Target, an ATP-binding protein from Bifidobacterium: MFVADFLRELFGNIARYADPTQRYVVLVSAAQDHVTIDVTDRPRQGGTTLEGRHSGLAYYRERVLHAHGDWDVREKRGQWVLHASVPVDNAG

Starting antibody Fv: VH: QITLKESGPTLVKPTQTLTLTCTFSGFSSGTSYYVISWIRQPPGKALEWLASIESNGDKSYNPSLKSRLTVTKDTSKNQVVLTMTNMDPVDTATYYCAREQSYLFDYWGQGTLVTVSS VL: DIQMTQSPSSLSTSVGDRVTITCRASQDISNKLAWYQQKPGKAPKLLIYDASSLQSGVASRFSGSGSGTDFTFTISSLQPEDVATYFCQQHIGYLYTFGQGTKLEIK

A model of the two together, with the target as the first chain:
Amino acid sequence: MFVADFLRELFGNIARYADPTQRYVVLVSAAQDHVTIDVTDRPRQGGTTLEGRHSGLAYYRERVLHAHGDWDVREKRGQWVLHASVPVDNAG
Amino acid sequence: QITLKESGPTLVKPTQTLTLTCTFSGFSSGTSYYVISWIRQPPGKALEWLASIESNGDKSYNPSLKSRLTVTKDTSKNQVVLTMTNMDPVDTATYYCAREQSYLFDYWGQGTLVTVSS
Amino acid sequence: DIQMTQSPSSLSTSVGDRVTITCRASQDISNKLAWYQQKPGKAPKLLIYDASSLQSGVASRFSGSGSGTDFTFTISSLQPEDVATYFCQQHIGYLYTFGQGTKLEIK
């Protein structure tokens, strides 16, 4: 539920803020007690503020950190890079 | 529980090369993602960032020290290695490795004091 | 490079007193300011990130505020175990710069 909503928001974020002429990558990996999500894109030039891109993700960042997950967002070599580790319940 | 520990020599002579190893554990099972940084602190002075390495092999270095630094990793051993060439007495400091998350250092090793003296 | 300037450089006060330390960045860093505590002979401990967010397991007497270039760290009621050096760090981007620290003592 949460992970599906988060992925939906990430794809919306890419659609709004990434350069549509450049490739992007979304990797999702499931483990026993967490899901990892890695996103790399090239931000589109102009128009939008950094706050706009991050405000759409703020809810998910807060939920991930509150659940003791990991959240790493940085820009390097002209790319926007996100890594999130999202704890999930294990039915076990 | 996340832990990091620095190991290496505590005494080095001027001009020698320092090699320090950071051994870490307790990162999430089933993922190999990490960013590990080396940071030093001369006695009584401010912290100075040296180098960082990501699990994918990306590296970054403090530009003022770049020519003297090499950072490498062995993910299978949960180790990161810092090499610093041409040591000088001004390089005497406590050397830390730390886990980094969004440019924050949330877990630190205990540090190792390296003294550079003849 | 983003330079971080702390004040005061040292502070001596009494148990139970309110302590205030400031940090100024040379340019706008939004709310991307962290505070660390370093006890003598120990590694730094992250207390606060994003200017005002308390790290897990950190006592509620610690708090932070500010945005842009001016930031404040507060201990609401000083305890004996709070004797340490406190320093700020910008975490908006690469080149990890730190304040030079404020040494806190109990008189």

The site centres on the target's strands, where acidic Asp70 and Asp72 lead into basic Arg74, Lys76 and, in the following loop, Arg77. The antibody's heavy chain meets this stretch with complementary charges and hydrogen bonds, while light Asp50 pairs with target Arg61 on a helix.

All structures and binding effects here come from computation, not from experiment. Antibody residues are labelled heavy or light and numbered sequentially along each chain. Each design adds one mutation to the baseline, the best design so far.

## Design 1: heavy Tyr33 to Glu

Heavy Tyr33, in CDR-H1, hydrogen-bonds to target Asp72 and rests against His83. With Glu in its place, computed binding goes down sharply, and Tyr stays. The model cannot place this variant reliably, so its contacts are unknown. Losing the ring and bringing a negative charge near Asp72 probably both hurt.

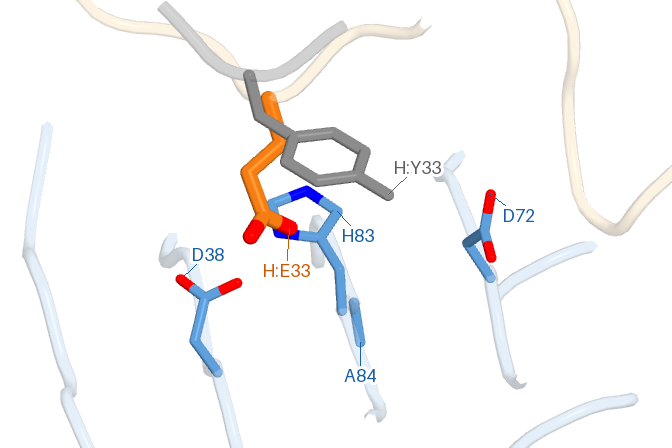
Heavy Tyr33 to Glu, overlaid on the earlier pose, with the old side chain gray, the new one orange and target residues, including Asp72 and His83, blue. Only one of the repeated predictions is pictured each time, with dashes for its possible hydrogen bonds; some don't hold up in repeat predictions, and the text doesn't count them.

## Design 2: heavy Ser32 to Thr

Heavy Ser32 has no consistent contact with the target. The Thr variant outperforms it in silico and becomes the baseline. Thr32 only grazes target Thr36, but neighbouring heavy Thr31 now packs against target Asp70. The branched side chain may help indirectly, by shaping CDR-H1.

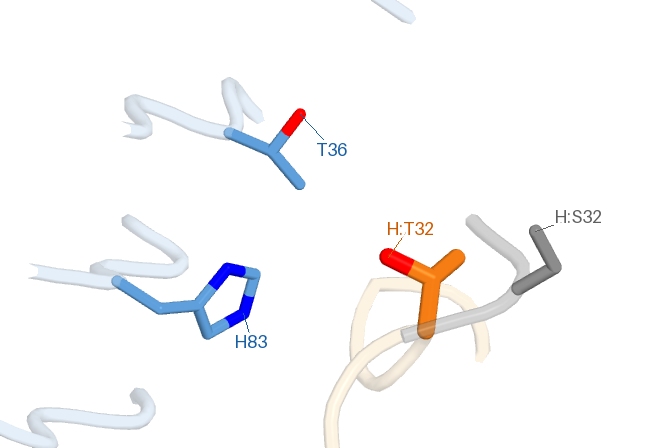
Heavy Ser32 to Thr, with target Thr36 and His83.

## Design 3: heavy Gly30 to Ile

Heavy Gly30 hydrogen-bonds through its backbone to target Ser85. Mutation to Ile leaves predicted binding about level and is not kept. The backbone bond survives, and the side chain lies against target His34, Ser85 and Pro87. The extra packing apparently offers little net benefit.

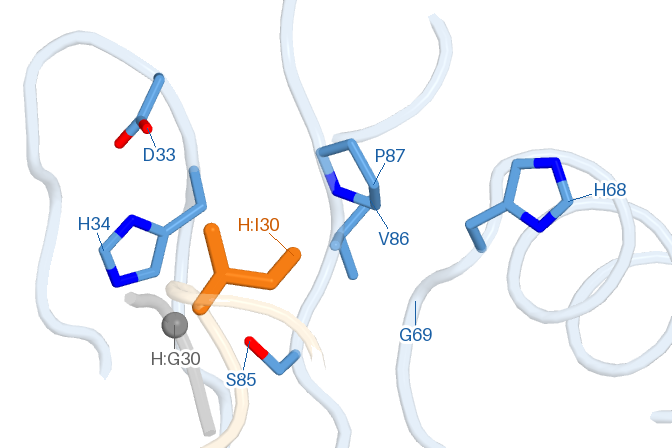
Heavy Gly30 to Ile, with target residues including His34, Ser85 and Pro87.

## Design 4: heavy Thr31 to Lys

Heavy Thr31 both packs against target Asp70 and hydrogen-bonds to it. The Lys variant is expected to be a weaker binder, so Thr remains. Lys keeps the packing and trades the hydrogen bond for a salt bridge. That pairing may not repay the cost of desolvating and ordering a long side chain, especially as heavy Arg99 already pairs with Asp70.

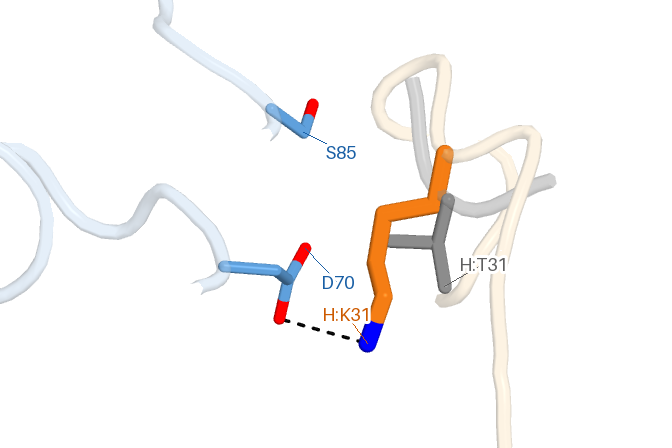
Heavy Thr31 to Lys, with target Asp70 and Ser85.

## Design 5: heavy Ser29 to Ile

Heavy Ser29 brushes target Asp33 and His34. Ile brings a predicted loss and is dropped. It makes the same faint contacts, while the hydrogen bond from heavy Thr31 moves from target Asp70 to His83. A bulky hydrophobic group at this polar edge may nudge the loop into a poorer position.

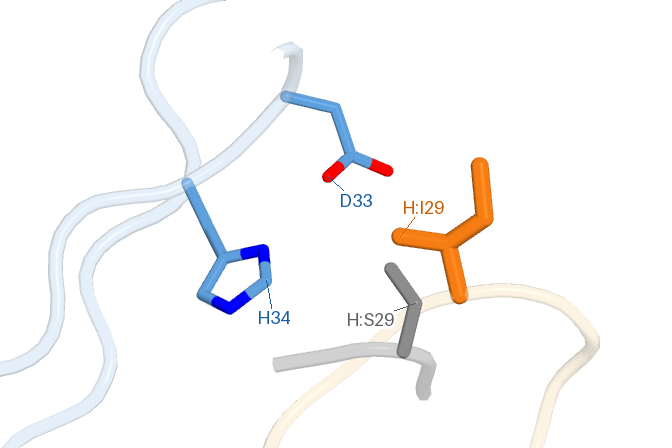
Heavy Ser29 to Ile, with target Asp33 and His34.

## Design 6: heavy Gly30 to Ala

This mutation adds just a methyl group to heavy Gly30, whose backbone bonds to target Ser85. Computed binding is essentially unchanged, and the baseline keeps Gly. Ala preserves the bond and touches target His34. Since Gly, Ala and Ile fare alike, the backbone seems to matter more here than the side chain.

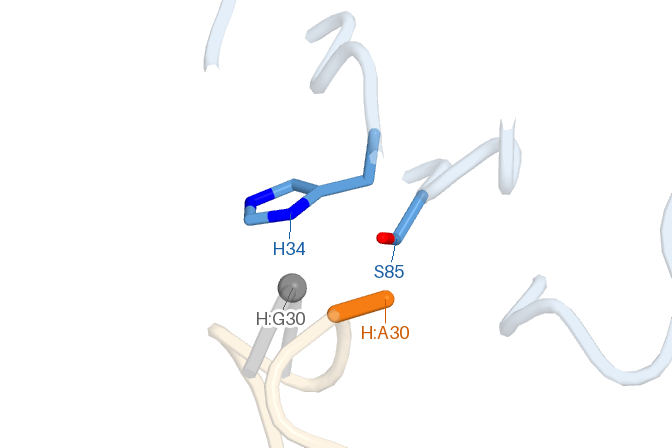
Heavy Gly30 to Ala, with target His34 and Ser85.

## Design 7: heavy Tyr103 to Asn

In CDR-H3, heavy Tyr103 lies against target Arg74 and hydrogen-bonds to the backbone of Glu75. Asn performs about equally in silico and is not adopted.

Both contacts persist, suggesting that neither needs a ring. Elsewhere, heavy Ser28 and Tyr33 gain hydrogen bonds to target Asp70 and Asp72 respectively, and heavy Val35 meets Arg74. Packing is lost between heavy Thr31 and Asp70 and between light Tyr49 and target Arg61, so the changes may cancel.

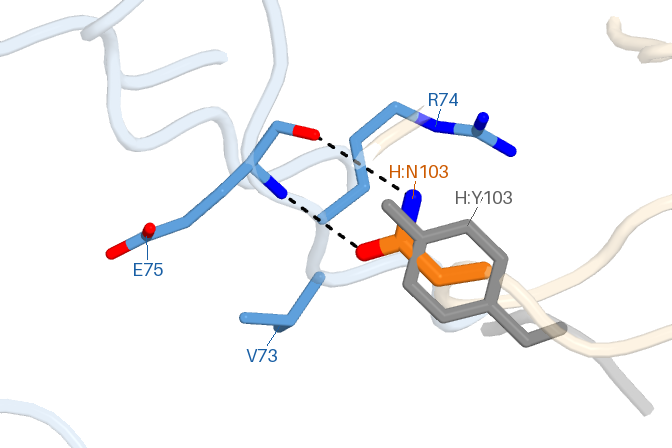
Heavy Tyr103 to Asn, with target Val73, Arg74 and Glu75.

## Design 8: heavy Gln101 to Leu

Heavy Gln101 hydrogen-bonds to target Asp70. With Leu, the model sees no clear gain or loss, and Gln stays.

Leu packs against target Asp70 and Asp72 instead. Heavy Thr31 loses its hold on Asp70, while heavy Ser28, Ser29 and Tyr33 gain hydrogen bonds to target Ser85, His83 and Asp72 respectively. These new bonds plausibly offset the lost ones.

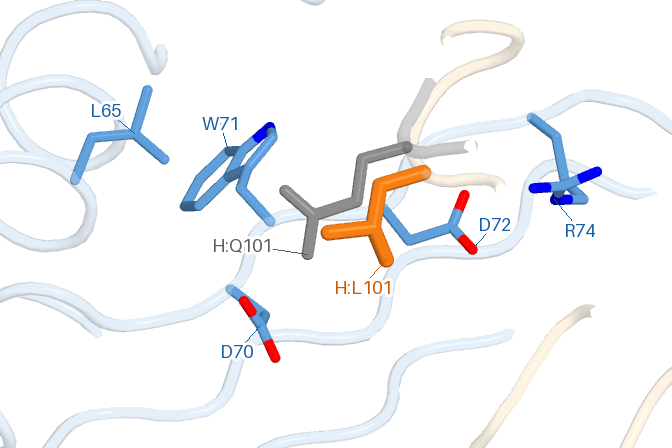
Heavy Gln101 to Leu, with target residues including Asp70, Trp71 and Asp72.

## Design 9: heavy Asp106 to Thr

Heavy Asp106, near the end of CDR-H3, makes no lasting contact with the target. Computed binding goes up with Thr, which joins heavy Thr32 in the baseline. Thr106 has no steady target partner either, so contacts do not explain the result. An effect on loop shape or overall charge is possible.

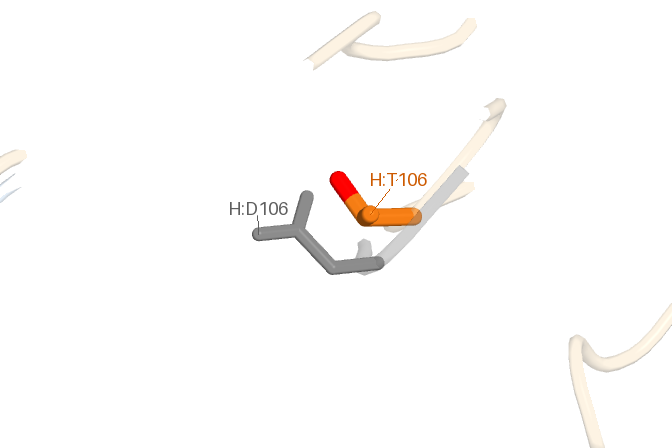
Heavy Asp106 to Thr, with no target residue near enough to draw.

## Design 10: light Tyr94 to Glu

Light Tyr94 sits in CDR-L3 without engaging the target consistently. By the model, the Glu variant is about as likely to bind, and the baseline stands. Glu also finds no stable partner, which may be why so different a side chain is tolerated.

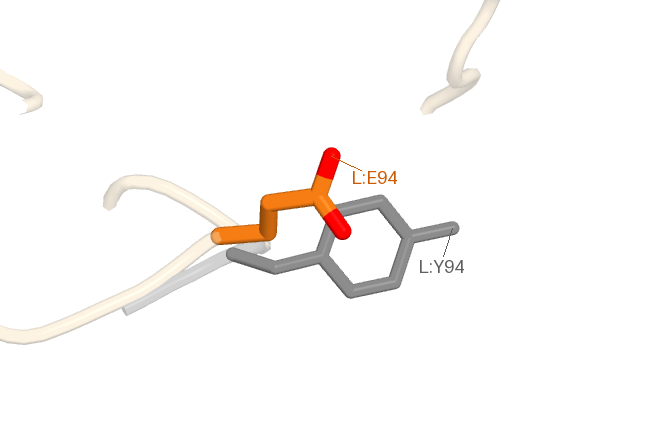
Light Tyr94 to Glu, with no target residue close enough to show.

## Design 11: heavy Thr31 to Gly

This mutation removes the side chain of heavy Thr31, which hydrogen-bonds to and packs against target Asp70. The design underperforms in silico and is set aside. Gly makes only glancing contact with Asp70. Together with the Lys result, this suggests that the position suits a compact hydrogen-bonding side chain.

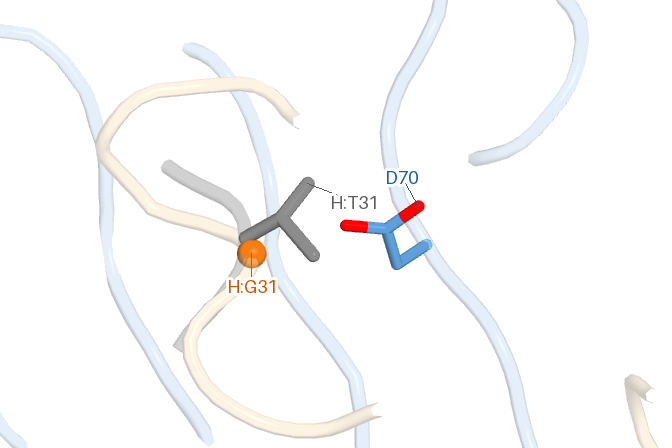
Heavy Thr31 to Gly, with target Asp70.

## Design 12: heavy Tyr33 to Leu

In the current baseline, heavy Tyr33 rests against target Asp72 and His83. Leu causes a large predicted loss, and Tyr is retained. Leu still touches both residues, so the contacts alone do not account for the drop. With Glu also faring badly, the likely requirement is the broad, flat ring of Tyr, perhaps with its hydroxyl.

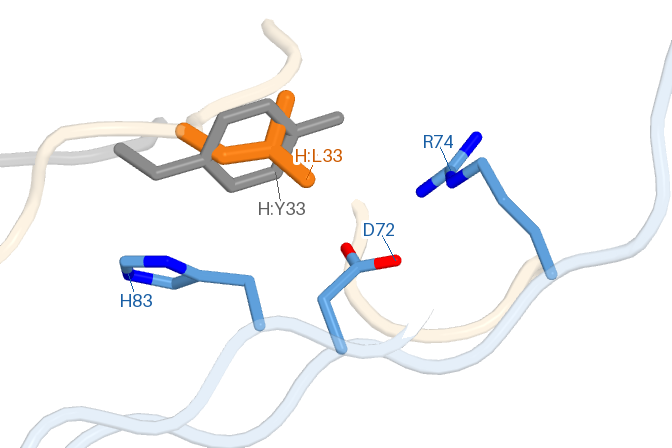
Heavy Tyr33 to Leu, with target Asp72, Arg74 and His83.

## Design 13: heavy Ser102 to Tyr

Heavy Ser102 hydrogen-bonds to the backbone of target Val73, and its own backbone bonds to Asp72. The Tyr variant is expected to be a much weaker binder and is not carried forward.

Tyr keeps the Asp72 bond but loses the one to Val73, instead packing against target Trp71 and Arg61 and hydrogen-bonding to the latter. Light Tyr49 leaves Arg61 for target Leu65, light Asp50 forms a salt bridge with Arg61, and light Lys32 brings a like charge close to it. The large ring probably disrupts a close fit against the strand that Ser allows.

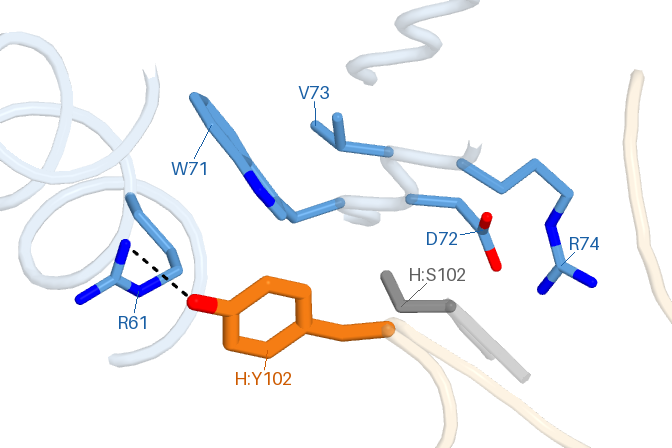
Heavy Ser102 to Tyr, with target residues including Arg61, Trp71, Asp72 and Val73.

## Design 14: heavy Arg99 to Asn

Heavy Arg99 forms a salt bridge with target Asp70. Computed binding goes down with Asn, so Arg stays. The shorter, neutral side chain has no dependable target contact, making the lost charge pair the likely cause.

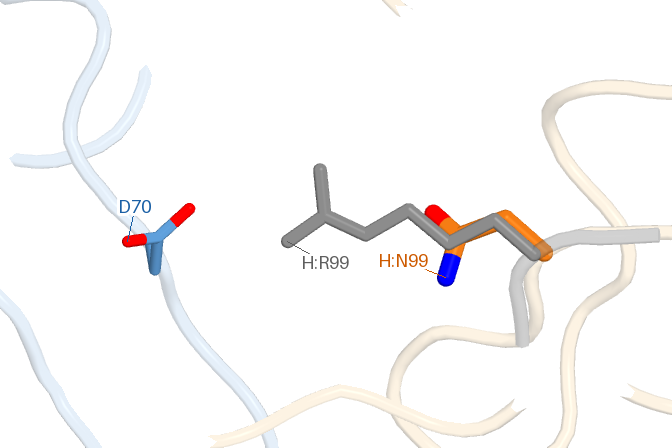
Heavy Arg99 to Asn, with target Asp70.

## Design 15: light Tyr96 to Arg

Light Tyr96, in CDR-L3, only skims target Arg74. Arg gives a predicted gain and enters the baseline. It sits close to Arg74, a pairing of like charges that would normally be unfavourable, while light Ile92 gains packing against target Leu50. That hydrophobic contact may outweigh the repulsion, but the explanation is uncertain.

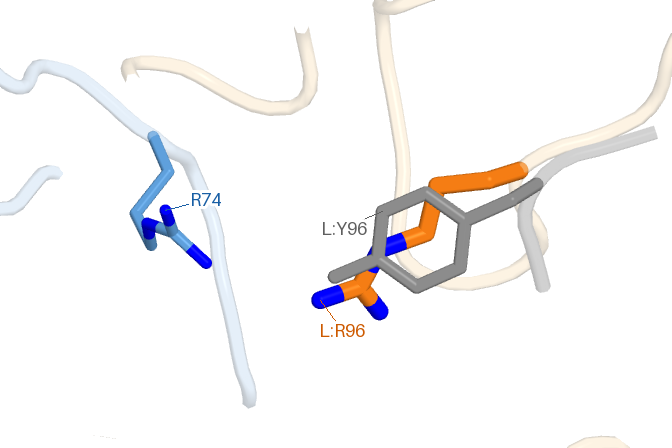
Light Tyr96 to Arg, with target Arg74.

## The resulting design

The best design overall is: VH: QITLKESGPTLVKPTQTLTLTCTFSGFSSGTTYYVISWIRQPPGKALEWLASIESNGDKSYNPSLKSRLTVTKDTSKNQVVLTMTNMDPVDTATYYCAREQSYLFTYWGQGTLVTVSS VL: DIQMTQSPSSLSTSVGDRVTITCRASQDISNKLAWYQQKPGKAPKLLIYDASSLQSGVASRFSGSGSGTDFTFTISSLQPEDVATYFCQQHIGYLRTFGQGTKLEIK

It carries heavy Ser32 to Thr, heavy Asp106 to Thr and light Tyr96 to Arg. It far outperforms the start in silico, and its interface is modelled with confidence.

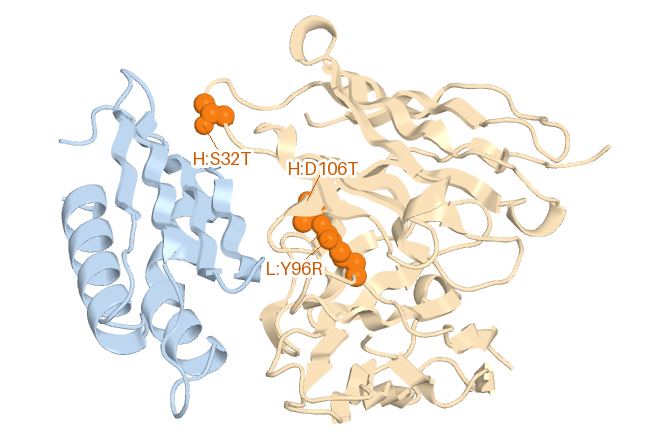
The final complex, with the target pale blue, the binder pale orange and side chains that differ from the start as orange spheres.

## What this target wants

The predictions favor Tyr at heavy 33 against target Asp72 and His83, and a small polar residue at heavy 102 beside the backbone of target Val73. Target Asp70 is best served by a compact hydrogen bonder at heavy 31 and Arg at heavy 99. Acidic heavy Glu54, Asp58 and Glu100 pair with the target's basic patch of Arg74, Lys76 and Arg77 in both the starting and final models, although no mutation tests them.

Around this core, the model prefers Thr at heavy 32 and 106 and Arg at light 96, possibly for indirect reasons. Heavy 30, 101 and 103 and light 94 tolerate the substitutions tried, without predicted benefit. The predictions argue against replacing the ring at heavy 33 with an acidic or aliphatic group, adding bulk at heavy 29 or 102, lengthening or removing the side chain at heavy 31, and giving up the charge at heavy 99.